User: Which surface of the target, a DUF732 domain-containing protein from Synechococcales, does this 82-residue minibinder cover?
Target sequence: MSQESTIASIVADFKEEPRNKIVISSIDLCSYASEELGSELSPQSLAKAVTAFEDGEANEADERIIDAATSLCHQVANRCWGECEDEEEDEWSEVDISTEWSDFYSDNASDLFVTIYQD
Starting binder: SSERREAVRALEFIKRKVRRTVDSDRRDEAVAFLDELIRMAEAGDERLAESIEEFLRMVEANPELKPMRMDLRMLLRKLRRQ

Structure prediction before any mutation:
Amino acid sequence: MSQESTIASIVADFKEEPRNKIVISSIDLCSYASEELGSELSPQSLAKAVTAFEDGEANEADERIIDAATSLCHQVANRCWGECEDEEEDEWSEVDISTEWSDFYSDNASDLFVTIYQD
Amino acid sequence: SSERREAVRALEFIKRKVRRTVDSDRRDEAVAFLDELIRMAEAGDERLAESIEEFLRMVEANPELKPMRMDLRMLLRKLRRQ
């Protein structure tokens, strides 16, 4: 699934019921980040990177994974809560958000999600 | 500066998260520590990153505070990239 398709799906769901928080699944995070990274990212690899980052033990590859996944959060937020600055160029204002990652345990990496909040 | 404002916003979010999710005497202790970090961020105190690392040690020692680790690590990374 392409990055634009992933963003469009989440935004379409938001527009059916606008709200001040959005939950983004590990499936969407991995789909988006895979395109950014140029290689397929599994939910298990994402969970490992998040855990390593939380523990202060993230290496360069882990940080690239976190940055790629976090980029989806910002893209979604800008389109859901931002102002459209140029409809033809699909340009949206940047908005401030806060993120909350679900707890990670190795048994349930596919249950990973991130919640973003409009601040 | 916008850098100070961002740090304050991040710390205030973490404080709200602590108040919402922590249900023990550790809540008041964590909030007090976060209030001090917020004052340091507002002042542009250069020791902020070191003080966040101190708070992380408290967080690591208390299982109910461990969900704050991601937020604190992201803030710390942002401060050190500046």
């Amino acid at each position: 699934m392409s990055q634009e398709s992933t963003i469009a799906s989440i935004v379409a769901d938001f527009k059916e019921e606008p709200r001040n928080k959005i939950v983004i699944s590990s499936i969407d995070l991995c789909s988006y980040a895979s395109e950014e990274l140029g290689s397929e990212l599994s939910p298990q690899s994402l969970a490992k990177a998040v855990t390593a980052f939380e523990d202060g033990e993230a290496n360069e590859a882990d940080e690239r994974i976190i940055d790629a996944a976090t980029s989806l959060c910002h893209q979604v937020a800008n389109r859901c809560w931002g102002e459209c600055e140029d409809e033809e160029e699909d340009e949206w204002s940047e908005v401030d958000i806060s993120t909350e990652w679900s707890d990670f345990y190795s048994d349930n990496a596919s249950d990973l999600f991130v919640t973003i909040y409009q601040d | 500066s916008s850098e100070r404002r961002e740090a304050v916003r991040a710390l205030e979010f973490i404080k709200r998260k602590v108040r919402r999710t922590v249900d023990s005497d550790r809540r008041d202790e964590a909030v007090a520590f976060l209030d001090e970090l917020i004052r340091m961020a507002e002042a542009g105190d250069e020791r902020l990153a070191e003080s966040i690392e101190e708070f992380l040690r408290m967080v690591e020692a208390n299982p109910e505070l461990k969900p704050m680790r991601m937020d604190l690590r992201m803030l710390l990374r942002k401060l050190r990239r500046q």

Expert: It covers an acidic surface with two parts. Binder helix 4 lies against a helical region around target F53, E54, E63 and D67, while helix 1 faces the strand region from target D96 to E100, along with D119. All structures and binding effects here come from prediction rather than measurement.

User: Evaluate F13Q: better binder, worse binder, or equivalent?

Expert: A far better binder, by prediction. In helix 1, the phenylalanine rests against target S98, whereas glutamine hydrogen-bonds to target D96. An amide probably suits this polar patch better than an aromatic ring does. This candidate becomes the running best.

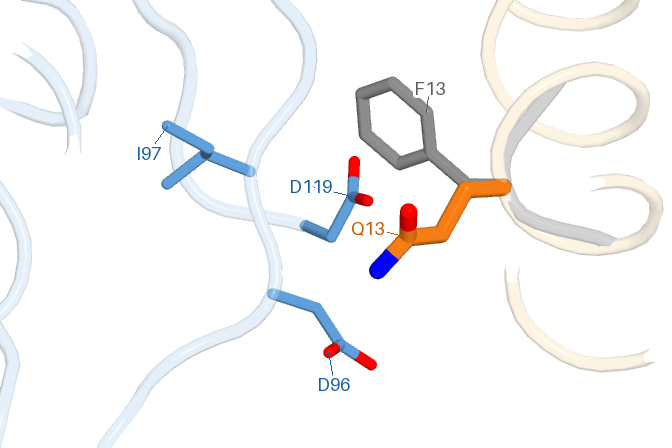
F13Q near target D96, I97 and D119, with the old binder laid onto the new pose; close-ups show old side chains in gray, new in orange and target residues in blue. Only one of the repeated predictions is pictured each time, with dashes for its possible hydrogen bonds; the text counts only contacts that most of the models share.

User: Is D71W with R81L something I'd regret ordering, binding-wise?

Expert: Probably; predicted binding gets far worse. In helix 4, D71 grazes target T99 and R81 forms a salt bridge with target E63. The candidate has no reliable modelled placement. Added bulk or the lost charge pair could be responsible, and neither mutation is kept.

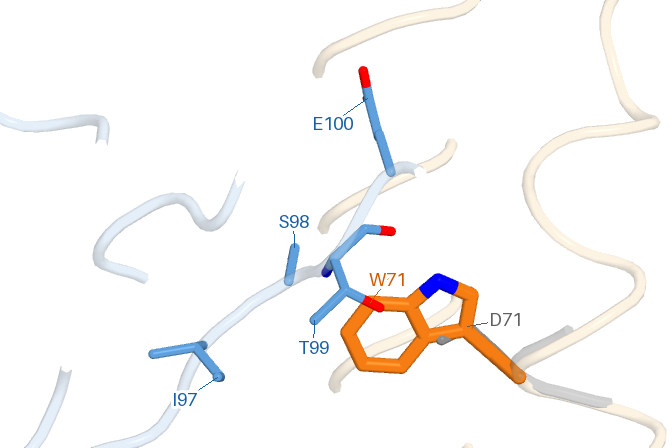
D71W laid onto the earlier pose, beside target I97, S98, T99 and E100.

User: I need a binder at least as good as the running best. Does M70F clear that bar?

Expert: Yes, it is predicted to surpass it. This helix 4 methionine nestles among target V50, F53, E54, I66 and W101. Phenylalanine keeps these neighbors except V50, and binder R73 gains a hydrogen bond to the target D55 backbone. A rigid ring plausibly fits this largely hydrophobic pocket better. M70F carries forward.

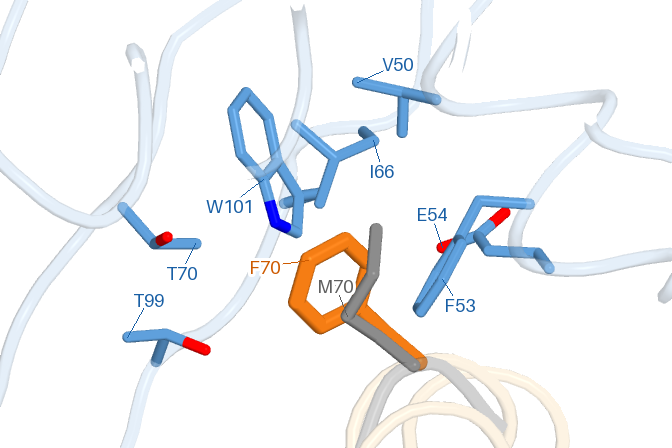
M70F among target V50, F53, E54, I66 and W101.

User: Evaluate R16K with E60G: better, worse, or equivalent?

Expert: Far worse, as modelled. In helix 1, R16 forms a salt bridge with target D119, which lysine hardly reaches. In helix 3, E60 only brushes target E54, and glycine, which tends to destabilize helices, makes no lasting contact. Binder K66 gains a salt bridge to target E54, but Q13 loses its bond to target D96. The pair is dropped, with the cause unresolved.

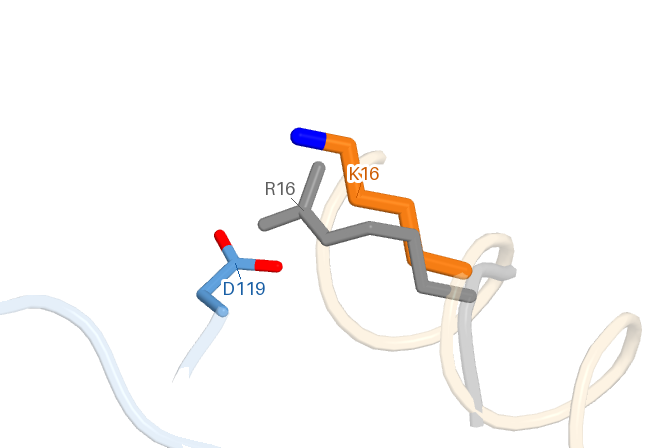
R16K beside target D119.

User: Would I regret ordering F70V with R77Q?

Expert: Probably; expected binding falls sharply, with no trustworthy docked arrangement. Valine offers much less surface to the pocket by target F53 and W101. Farther along helix 4, glutamine cannot reproduce R77's salt bridges with target E63 and D67. Either loss might be enough.

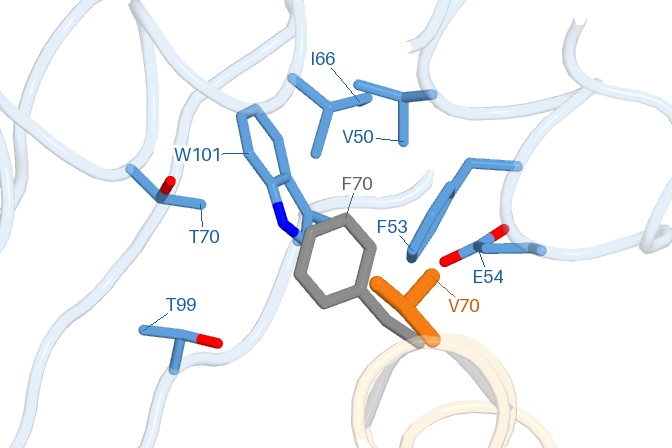
F70V laid onto the earlier pose, among target F53, I66 and W101.

User: Does E12R at least match the running best?

Expert: No, it falls short in the prediction. Neither side chain at this helix 1 position stays in touch with the target, so the contacts don't explain the decline. An acidic target evidently doesn't reward every added positive charge.

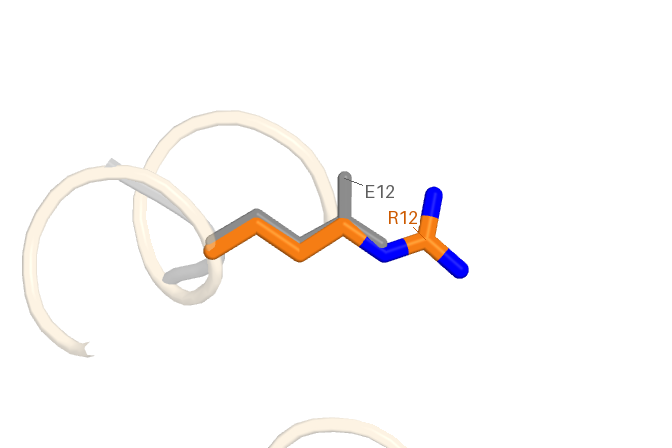
E12R, with no target residue close enough to be drawn.

User: Is R73N better, worse, or equivalent?

Expert: A worse binder, by prediction. R73 in helix 4 stretches across target F53, E54 and G56 and hydrogen-bonds to the backbone of E54 and D55. Asparagine bonds to the F53 backbone instead and lets go of E54, while binder Q13 loses its bond to target D96. The short, neutral side chain seems unable to span the same surface.

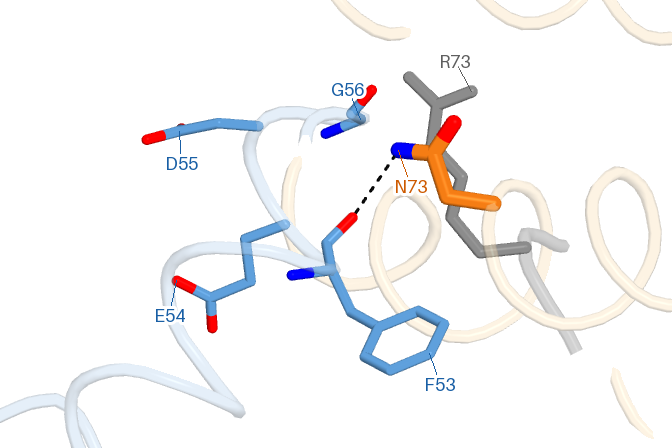
R73N beside target F53, E54, D55 and G56.

User: Is R16K alone something I'd regret ordering?

Expert: Not really; predicted binding is about unchanged. Lysine gives up the salt bridge to target D119, so that bridge appears dispensable here. This points to E60G, alone or in combination, as the source of the earlier pair's decline. The running best keeps R16.

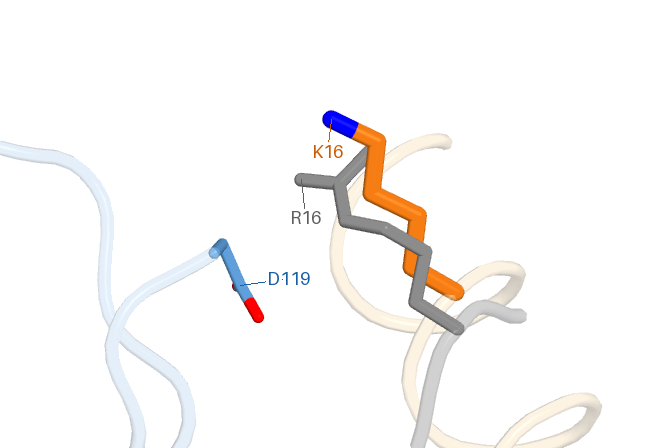
The single mutation R16K beside target D119.

User: Does R73Q clear the bar set by the running best?

Expert: No, its computed binding is weaker. Glutamine retains contact with target F53 and E54, including the bond to the E54 backbone, but loses D55 and G56. Arginine's extra reach and positive charge probably matter beyond that backbone bond.

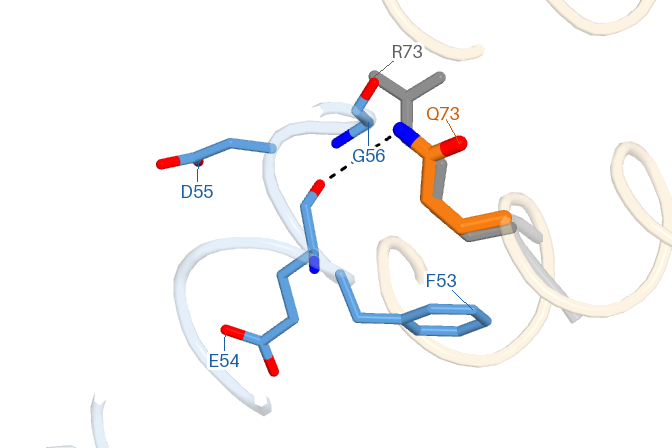
R73Q beside target F53, E54, D55 and G56.

User: Evaluate R69H: better, worse, or equivalent?

Expert: Far worse, the prediction says. R69 in helix 4 forms salt bridges with target E54 and D55, and with histidine the binder finds no dependable position. Being shorter and mostly uncharged at neutral pH, histidine is likely a poor partner for those carboxylates.

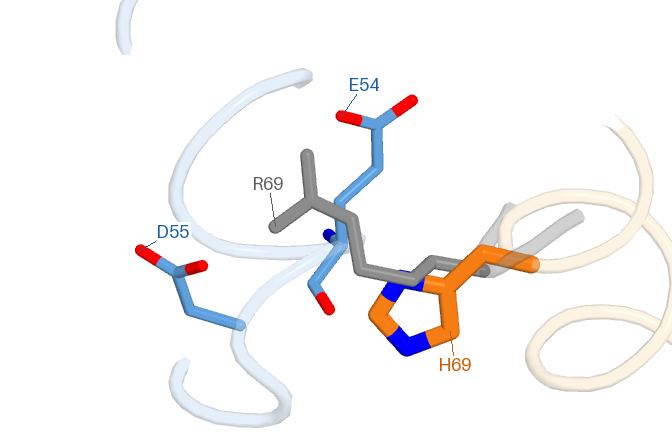
R69H beside target E54 and D55.

User: Would I regret ordering K17A with M68R?

Expert: No, the pair improves predicted binding. In helix 1, K17 touches target E100 and bonds to the T99 backbone, while alanine only skims target S98. In helix 4, M68 has no lasting partner, but arginine lies along target E100 and forms a salt bridge with it.

Binder P67 also meets target E100, and binder F70 and D71 engage target T99, though Q13 loses its bond to target D96. Helix 4 seems to take over this part of the strand. Neither mutation can be credited separately, and both enter the running best.

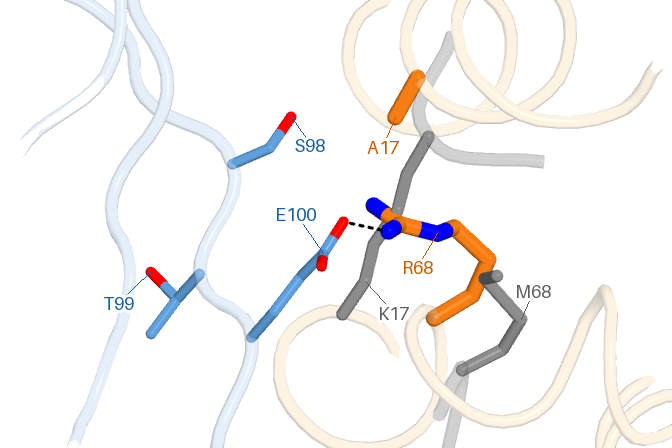
K17A and M68R near target S98, T99 and E100.

User: I want to at least equal the running best. Does R9H with R68N manage that?

Expert: No, it is expected to fall short. In helix 1, histidine trades R9's salt bridge with target D96 for a hydrogen bond and close contact. Asparagine at binder position 68 loses target E100, and binder F70 shifts from target T99 to target T70. Removing charge pairs plausibly hurts, though each mutation's share is unknown.

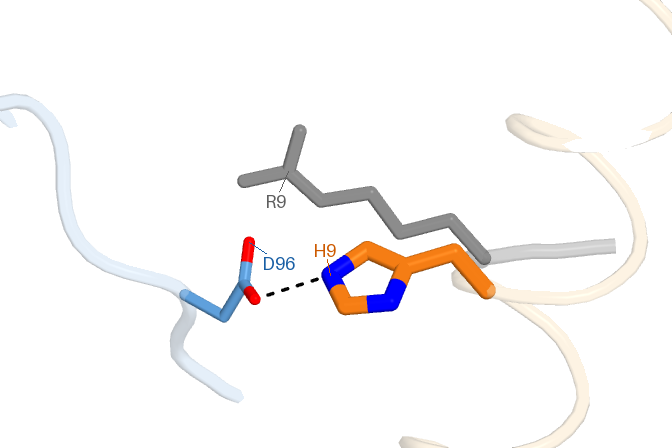
R9H beside target D96.

User: Evaluate R73Y: better, worse, or equivalent?

Expert: Far worse, as computed, with no convincing placement on the target. Tyrosine is large, but its stiff, neutral ring probably cannot imitate how arginine drapes over target F53 and G56 while bonding to the E54 backbone.

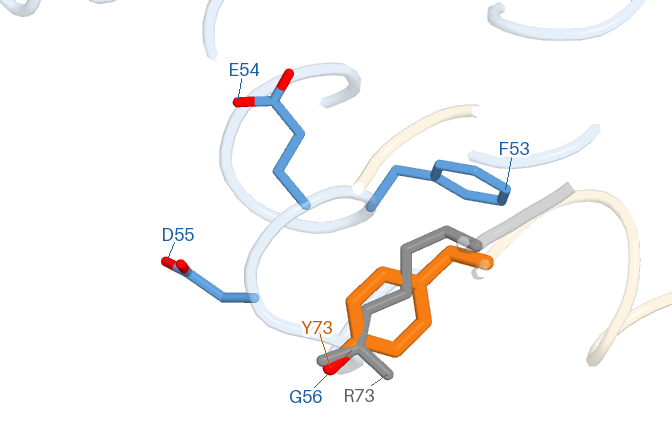
R73Y beside target F53, E54, D55 and G56.

User: Is Q13E with R69G an order I'd regret?

Expert: Probably; predicted binding gets much worse, and the binder's position becomes uncertain. In the running best, Q13 bonds to the target I97 backbone and rests against target D119, where a glutamate could be repelled. Glycine removes R69's salt bridge to target E54 and may loosen helix 4. The two effects can't be separated.

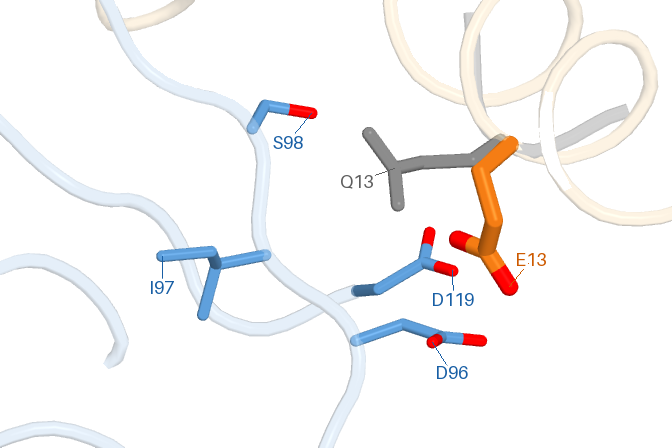
Q13E laid onto the earlier pose, near target D96, I97, S98 and D119.

User: Does F70M hold level with the running best?

Expert: No, it falls below it in the prediction. Methionine still meets target F53, E54, I66 and W101, but loses T99. Binder D71 also loses its hydrogen bonds to target T99, and new bonds from binder R16 and R68 apparently don't compensate. Phenylalanine is thus favored over methionine in both backgrounds.

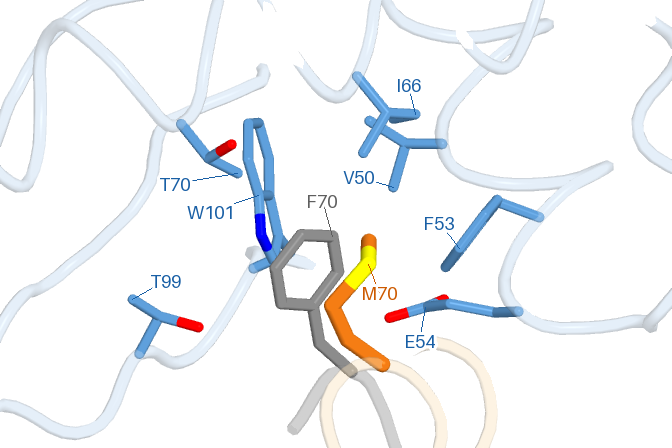
F70M among target F53, E54, I66, T99 and W101.

User: Is A17S with D71I better, worse, or equivalent?

Expert: Far worse, as modelled. Serine adds a hydrogen bond to target E100, but isoleucine cannot make D71's hydrogen bonds to target T99 and only grazes target I97. Binder R20, R68 and F70 also lose contacts along that strand. D71I is the likelier cause, since the earlier candidate with a hydrophobic residue there also fares badly, but neither candidate isolates the position.

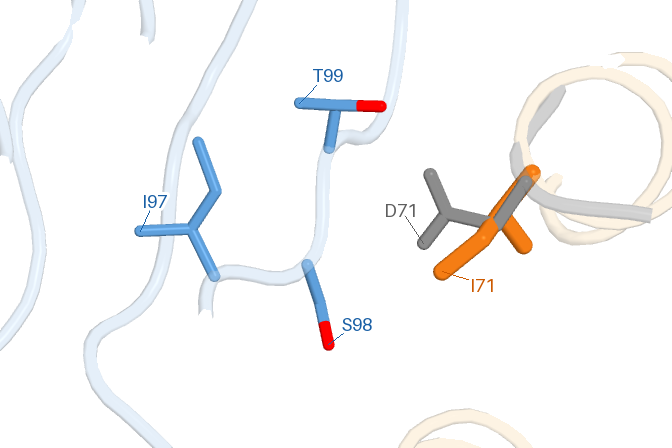
D71I beside target I97, S98 and T99.

User: Would I regret ordering R73V?

Expert: Probably; expected binding drops steeply, and no credible complex emerges. Valine is short, less comfortable in a helix, and has no side-chain donor for the target E54 backbone. Both polar and hydrophobic replacements trail arginine here, suggesting that its length, charge and hydrogen bonding work together.

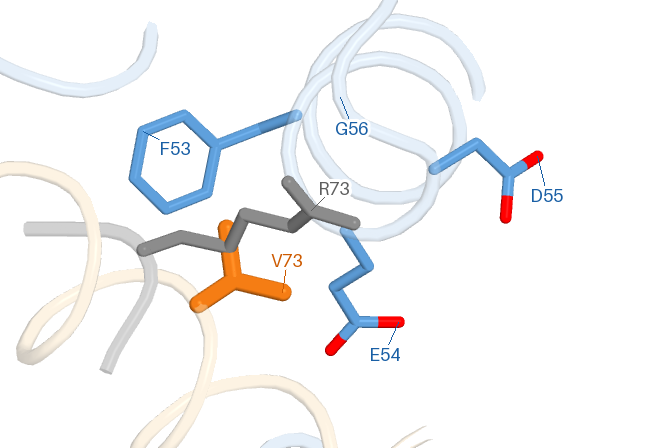
R73V beside target F53, E54, D55 and G56.

User: Does M74E meet the standard of the running best?

Expert: No, it is predicted to fall far short. M74 in helix 4 leans on target F53, and the glutamate candidate has no well-defined bound position. A carboxylate is probably unwelcome beside that aromatic ring and near the acidic target D67.

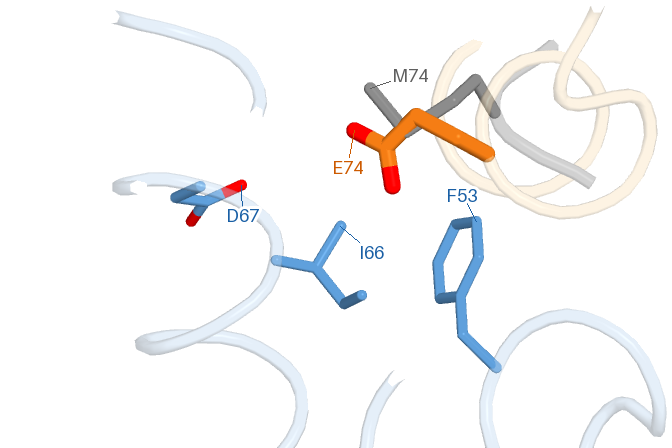
M74E laid onto the earlier pose, near target F53, I66 and D67.

User: Which design is best overall?

Expert: The one carrying F13Q, K17A, M68R and M70F. It is predicted to bind far better than the start, with a confidently modelled interface.
Final binder: SSERREAVRALEQIKRAVRRTVDSDRRDEAVAFLDELIRMAEAGDERLAESIEEFLRMVEANPELKPRRFDLRMLLRKLRRQ

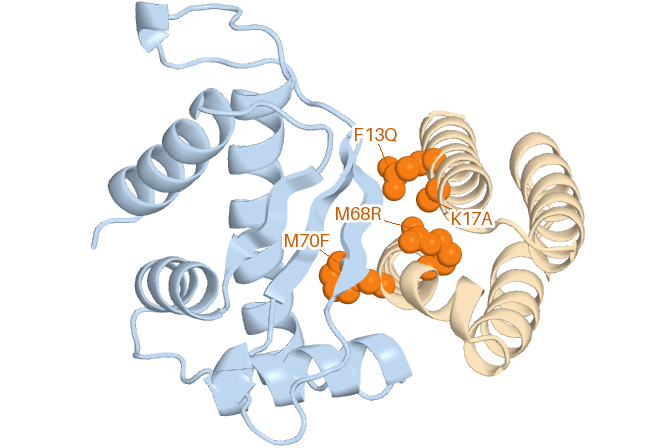
The whole final complex, with the target pale blue, the binder pale orange and side chains that differ from the start as orange spheres.

User: What does this target want from a binder?

Expert: The predictions favor a hydrophobic center ringed by well-placed polar groups, mostly on helix 4. They prefer aromatic F70 in the pocket by target F53, I66 and W101, with nonpolar M74 alongside. They favor arginine at binder position 69, paired with target E54, and at 73, reaching that residue's backbone. In helix 1, glutamine suits position 13 far better than phenylalanine, while position 16 accepts arginine or lysine.

Support from paired mutations is less certain, but favors binder R9, R68 and R77 opposite target D96, E100 and E63/D67 respectively, plus D71 hydrogen-bonding to target T99.

The predictions argue against shorter or neutral replacements for R69 and R73, a negative charge at binder position 74, and arginine at 12, away from the interface. More tentatively, they discourage hydrophobic residues at binder position 71 and glycine within the helices.